The starting design is a helical minibinder of 87 residues, modelled against a DUF3347 domain-containing protein from Imperialibacter. Its first helix lies along the target, with hydrophobic side chains in the middle and salt bridges toward either end, while its second helix meets the target's N-terminal stretch.

Target sequence: MKAMLFLLGAALSVGSLSAQSGSMNQMLNDYLVVKQALVKGDVKQASTGAGQLVATITTVDLATLSETDKKAFSVVSAELLKQAQVIAGAKEVEKQRAGLAALSQQLWPLVKGSDAIGRTVFYDYCPMKQSYWLSAEAAIRNPFYGSQMLGCGKVDDKINE

Starting design: SKIEEAIIKLELKIIAIELRMEQVKIDYKDIEKEIKENLKNGGSKEEYIRDTILNDIGFILAMAILSYLLRANQKELKRAEKIKAAQ

This is the structural model for those sequences.
Amino acid sequence: MKAMLFLLGAALSVGSLSAQSGSMNQMLNDYLVVKQALVKGDVKQASTGAGQLVATITTVDLATLSETDKKAFSVVSAELLKQAQVIAGAKEVEKQRAGLAALSQQLWPLVKGSDAIGRTVFYDYCPMKQSYWLSAEAAIRNPFYGSQMLGCGKVDDKINE
Amino acid sequence: SKIEEAIIKLELKIIAIELRMEQVKIDYKDIEKEIKENLKNGGSKEEYIRDTILNDIGFILAMAILSYLLRANQKELKRAEKIKAAQ
């Protein structure tokens, strides 16, 4: 029973991709849900949130993007999609956290260059993981170590101060 | 342009389907390993046979659905590329 439901669910998830339009802000919101889940070490929430991010990336309404955003998205969209899917399909937090590091590196240039993002976004760095993440908050809440080293990191860059 | 936007969307859909097919292969192998461990750890041969058949059927159905979706989107992409080339 478990085996058949798992494989069938995977196929139906792709076939049921949402018709909702994605946007630059929705991609950022979906990313932040995943990041916050990994701060808590919540594998299921991270997987579900990453599935939503996959849907947002594949349904983005390119007509609503500026020419700058459209070009930047076209460069990174395949890798963003790949890393979101890695997180969505992973069963262990460590693989999800590695996927978050890769996802963050691709997402930040897109967010930093976009006029559609009107709120403050921080680009945080963890020296121990040698990896970055994005945050809507100035407070450091490390998604790679969670409660083990919640305060490990520093703000490396930001937009919309 | 509208045709260039349609091409990008189709390319992303194709990538998403291909990634899902790879995940189905991974899940199949993980479940196969689990079924063998259960037999080794005292599970019945009847459960082993049942679970193996269900896993194989699930894999075949999932890959068939995804393969159909992949071919449909690839066909649409080729049509969109022809329309772009004619402009």

All structures and outcomes here are computed predictions, judged at the interface, rather than measurements. Each candidate is made from the incumbent, the best design so far, and every edit is to the binder.

## D27E

What if D27, which forms a salt bridge with target K91, is lengthened by D27E? The model finds this candidate less likely to bind and cannot place it reliably. The charge is unchanged, so the extra length and flexibility may be the trouble.

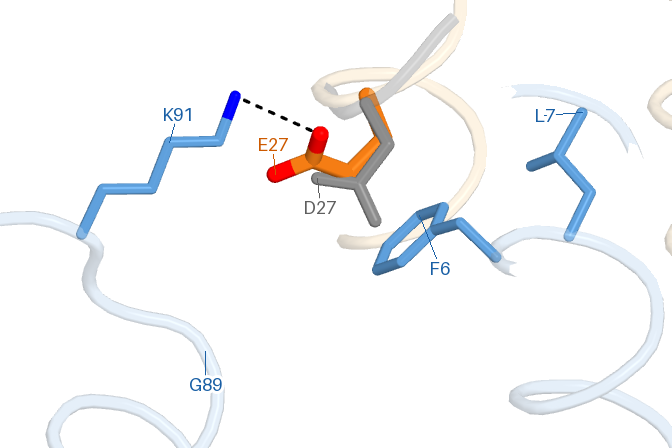
D27E near target F6, L7, G89 and K91, with the old side chain gray, the new one orange and target residues blue. Dashes in these pictures mark polar contacts in a single prediction; some don't hold up in repeat predictions, and the text doesn't count them.

## V24K

Can V24, which grazes target L7 and A10, take a charge through V24K? Binding becomes far less likely by the model, with no dependable pose. Lysine probably sits poorly beside these nonpolar residues.

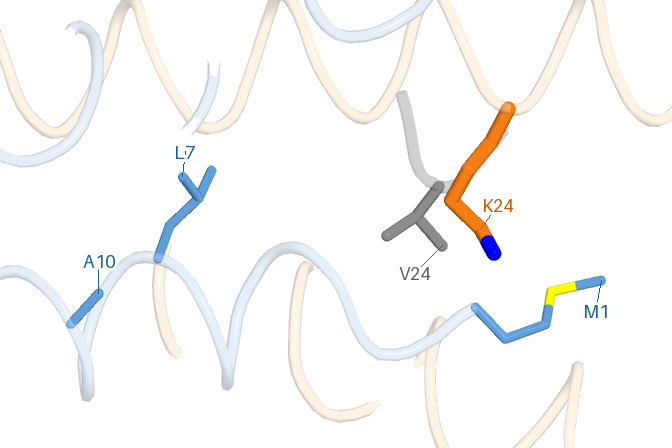
V24K with target M1, L7 and A10.

## I15F and F59Y

I15 rests against target A78 and L81, and F59 brushes target L7, so what do I15F and F59Y do? The pair is predicted to be far less likely to bind, and its placement is uncertain. Either the added ring or the added hydroxyl could be responsible.

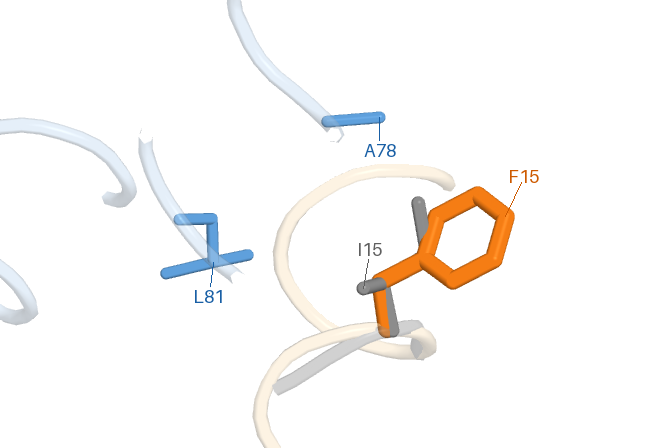
I15F laid onto the earlier design's pose, beside target A78 and L81.

## K9G and A16T

How do K9G and A16T fare, when K9 only skims target V60, and A16 target T58 and L81? The model rates binding far less likely and settles on no clear pose. Glycine may loosen the helix, or branched threonine may crowd the interface.

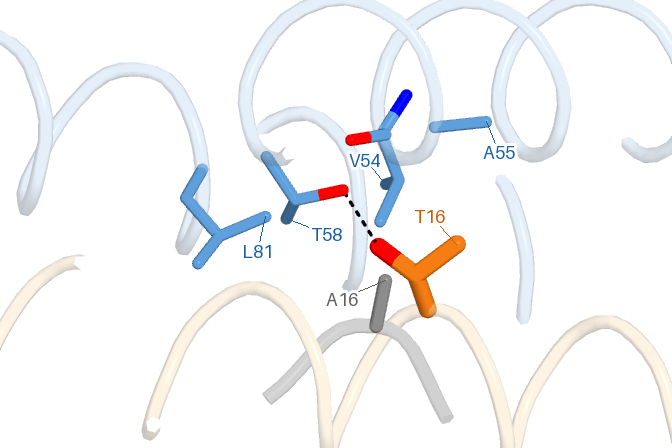
A16T with target V54, A55, T58 and L81.

## I15L

What happens when I15L moves the branch of the side chain facing target A78 and L81? This candidate is more likely to bind, by the model, and becomes the incumbent. L15 keeps both partners and adds target K82, although binder N55 and A62 lose their packing against target A3 and L7. Leucine's shape seems to fit better, and it generally favors helices.

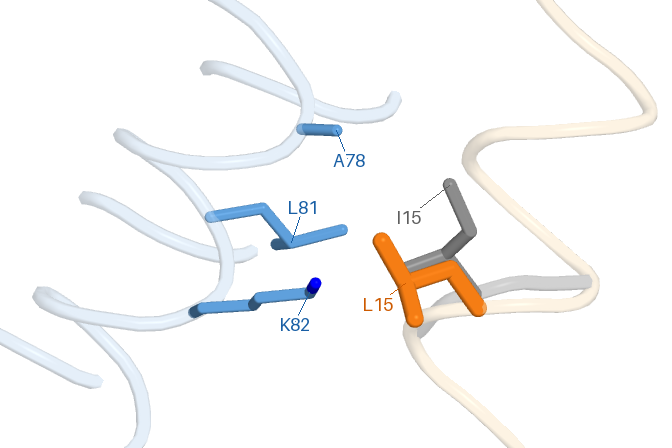
I15L with target A78, L81 and K82.

## L15Y

Does L15Y suit the spot where L15 meets target A78, L81 and K82? The prediction is that it is far less likely to bind, with no reliable pose. Together with the candidate carrying I15F, this suggests too little room for an aromatic ring.

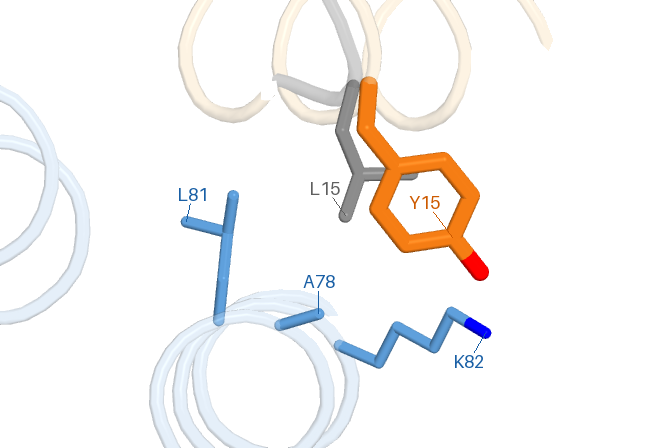
L15Y laid onto the earlier design's pose, beside target A78, L81 and K82.

## E5F and Y28I

E5 lies against target L62 and forms a salt bridge with target K70, while Y28 grazes target F6. What comes of E5F with Y28I? Modelled binding is less likely. F5 touches the same partners without the bridge, and I28 has no steady contact. Binder I8 also loses target L62, while I65 gains target A11. The missing charge pair is a plausible cause, though the edits are not separated.

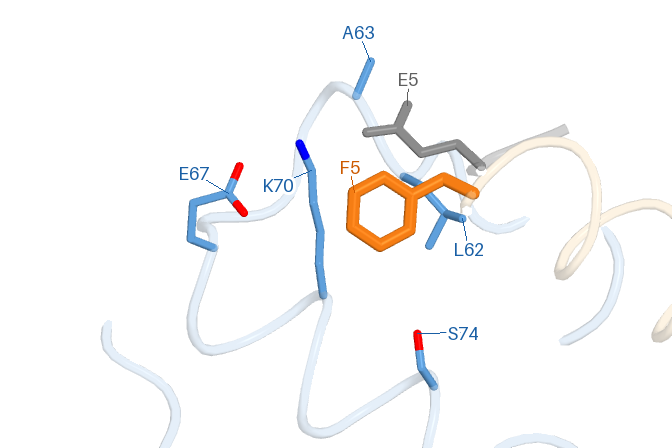
E5F with target L62, A63, E67, K70 and S74.

## I17W and D30Y

I17 hardly reaches target V14, and D30 hardly reaches target K91. What if I17W and D30Y enlarge both? By the model, the result is less likely to bind. Each ring now packs against the residue its predecessor skimmed, so the contacts do not explain the decline.

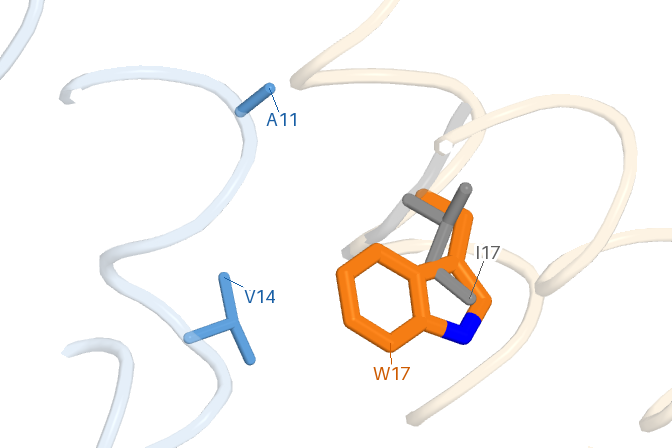
I17W with target A11 and V14.

## I8L

How does I8L change things where I8 leans on target L62? It makes binding more likely in the model and joins I15L in the incumbent. The leucine holds target L62 and also reaches F73 and S74, apparently filling this largely hydrophobic patch more fully.

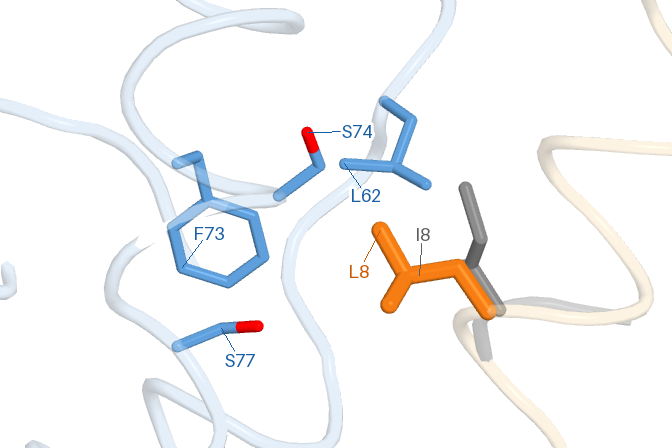
I8L with target L62, F73, S74 and S77.

## R20E and L66I

R20 hydrogen-bonds to the backbone of target A10 and packs against A10 and V14, while L66 meets target A11 and V14. What follows from R20E and L66I? The candidate comes out less likely to bind in the prediction. E20 retains only the A10 packing, I66 has no stable contact, and binder L19 loses target L81. The combined losses probably account for it.

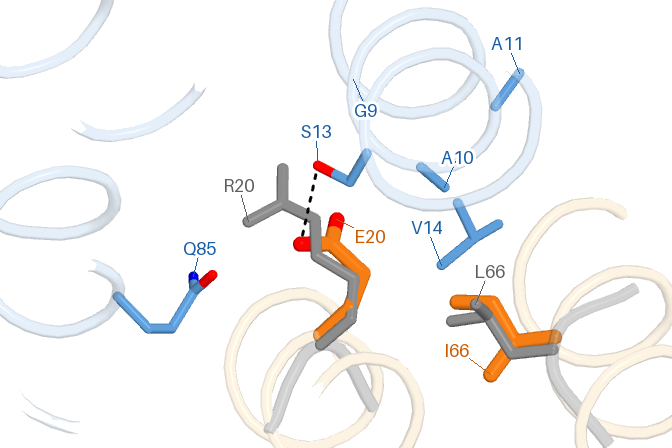
R20E and L66I with target residues including A10, A11 and V14.

## E5F

What does E5F do alone, replacing the glutamate that touches target L62 and pairs with K70? The model judges it far less likely to bind and offers no trustworthy pose. This supports a role for the negative charge beside target K70.

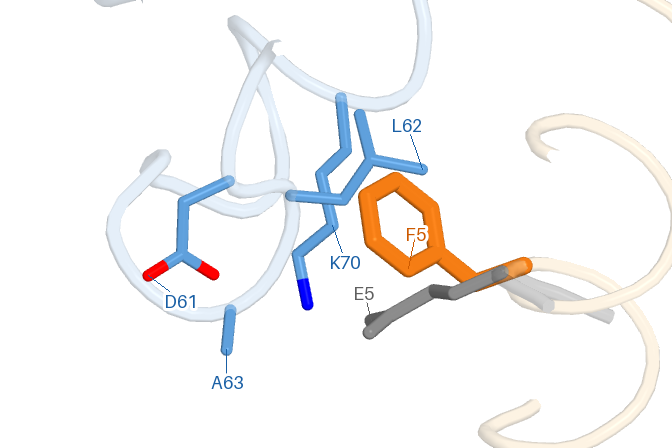
E5F laid onto the earlier design's pose, beside target D61, L62, A63 and K70.

## D30S

In this incumbent, D30 forms a salt bridge with target K91, so how does D30S fare? Predicted binding becomes far less likely. Serine only brushes the lysine, and losing the charge pair is the likely cost.

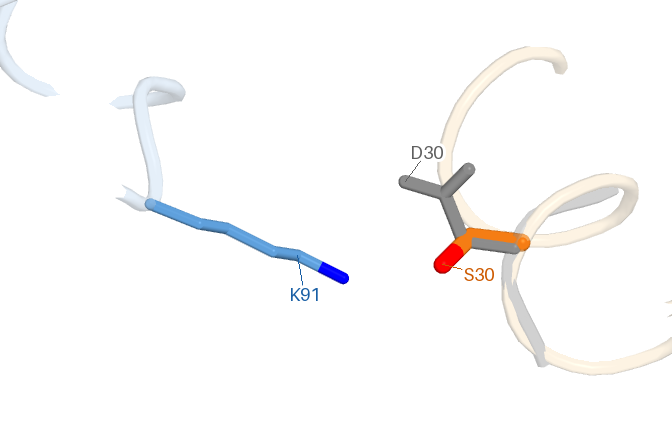
D30S with target K91.

## L12I and L19F

Along the first helix, L12 sits against target F73, S77 and L81, and L19 against target L81, K82 and Q85. What do L12I and L19F bring? This candidate is far less likely to bind according to the model, which leaves its position unresolved. Both side chains stay hydrophobic, so shape or size is the probable issue, though either edit could be the cause.

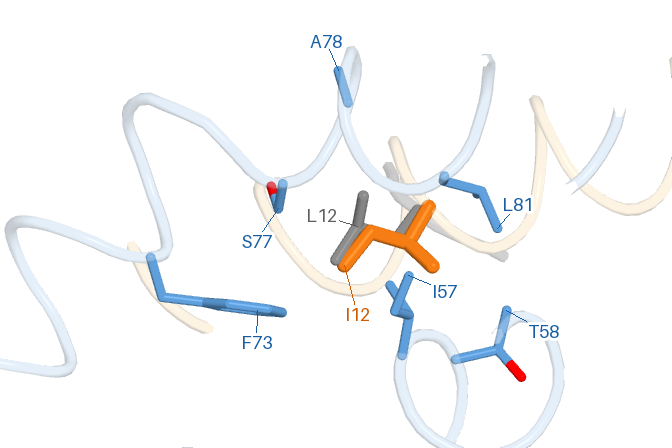
L12I with target residues including F73, S77 and L81.

## G58L

What if G58L adds a side chain to the second helix, where glycine scarcely touches target M4 and L7? The model finds it about as likely to bind, and the incumbent stays. L58 packs against target M4, L7 and L8, so extra contact here seems to bring little net benefit.

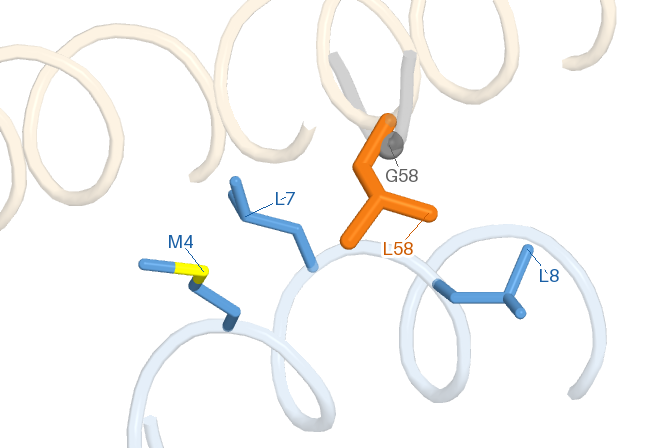
G58L with target M4, L7 and L8.

## R20L and D27V

R20 hydrogen-bonds to the backbone of target A10 and touches A10 and V14, while D27 meets target F6 and pairs with K91. What happens when R20L and D27V make both nonpolar? The predicted chance of binding hardly moves, and neither edit is kept. L20 touches only target A10, while V27 and binder V24 now rest against target L7. The new packing may offset the lost polar bonds, or those bonds may contribute little.

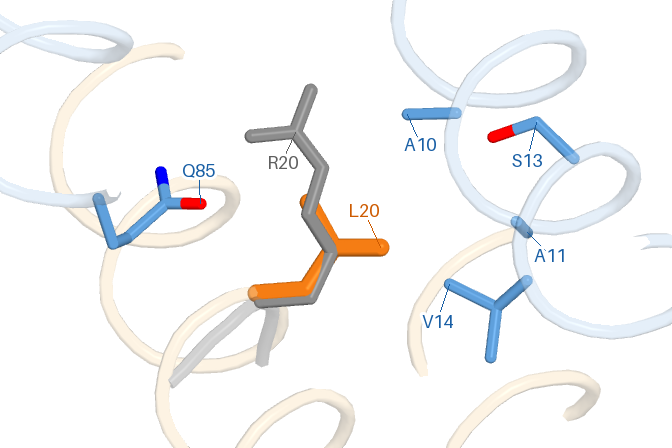
R20L with target residues including A10, A11 and V14.

## E5D and A62F

E5 touches target L62 and bridges to K70, while A62, on the binder's second helix, lies against target L7 in this incumbent. How do E5D and A62F fare together? The model rates the candidate more likely to bind, and both edits join the incumbent. D5 keeps the glutamate's contacts, salt bridge included, and F62 reaches target F6 as well as L7. The broader hydrophobic contact may help, as may the shorter acid, but neither edit is tested alone.

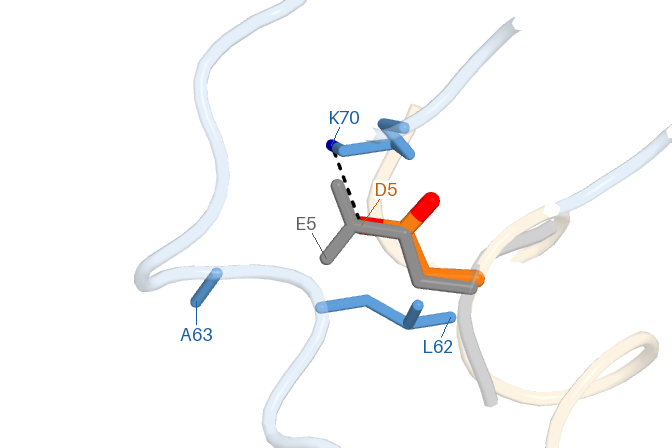
E5D with target L62, A63 and K70.

## R50L

What does R50L do on the second helix, where arginine skims target M1? Binding is about equally likely in the model, so the incumbent is retained. L50 makes no lasting contact with the target, which suggests this position adds little to the interface.

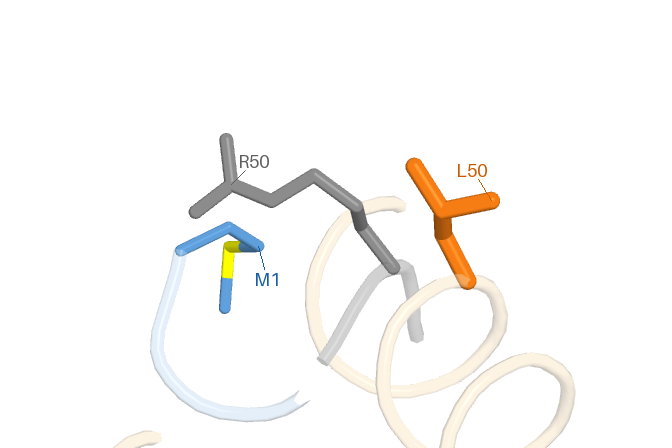
R50L with target M1.

## N55L

N55, also on the second helix, lightly brushes target F6. What comes of N55L? By the model, the chance of binding is essentially unchanged, and the edit is not carried forward. L55 and binder F59 now pack against target F6, binder L61 gains target A10, and binder F62 trades target L7 for G9. Binder K9 loses target L62, so the gains and losses may roughly cancel.

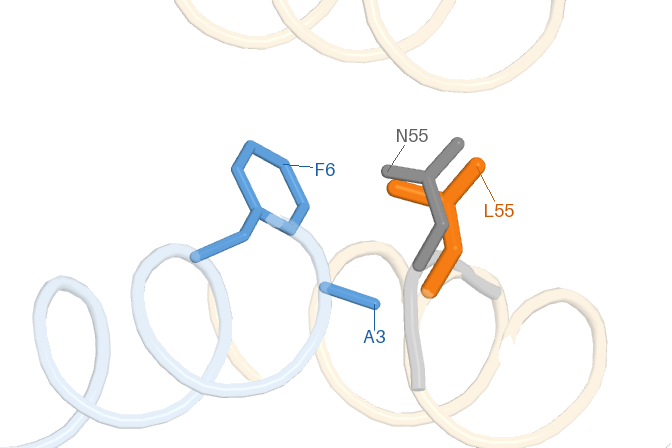
N55L with target A3 and F6.

## What the predictions favor

The best design of the series carries E5D, I8L, I15L and A62F. By the model it is far more likely to bind than the start, and its interface is predicted with confidence.

Final design: SKIEDAILKLELKILAIELRMEQVKIDYKDIEKEIKENLKNGGSKEEYIRDTILNDIGFILFMAILSYLLRANQKELKRAEKIKAAQ

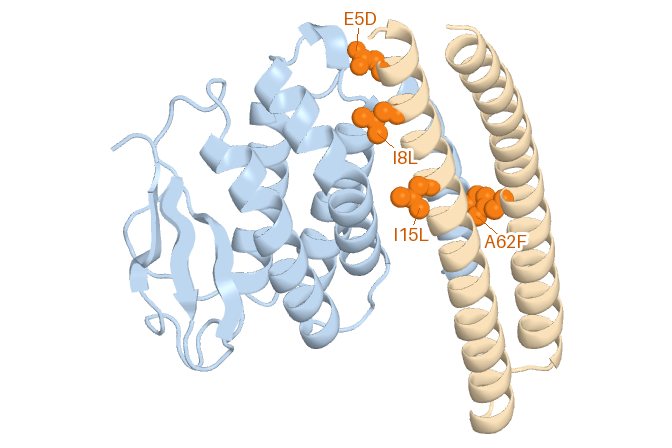
The final complex, with the target pale blue, the binder pale orange and the side chains that differ from the start as orange spheres.

The predictions favor a row of leucines at binder positions 8, 12, 15 and 19, covering the target from L62 and F73 to L81 and Q85, with small A16 alongside. Leucine outperforms isoleucine at 8 and 15, while the evidence for 12, 16 and 19 comes only from paired edits.

Acidic side chains flank this row. Aspartate or glutamate at 5 pairs with target K70, and aspartate at 30 with target K91; every candidate that removes either charge is less likely to bind in the model. The bridge from binder D27 appears more replaceable, and the one from E34 to target K2 is untested. On the second helix, the favored design sets phenylalanine at 62 against target F6 and L7, whereas leucine at 50, 55 or 58 makes little difference.

The predictions argue against an aromatic ring at 5 or 15, lysine at 24 and a longer acid at 27. What they favor for this target is a closely fitted leucine face, with acids placed to meet its lysines on either side.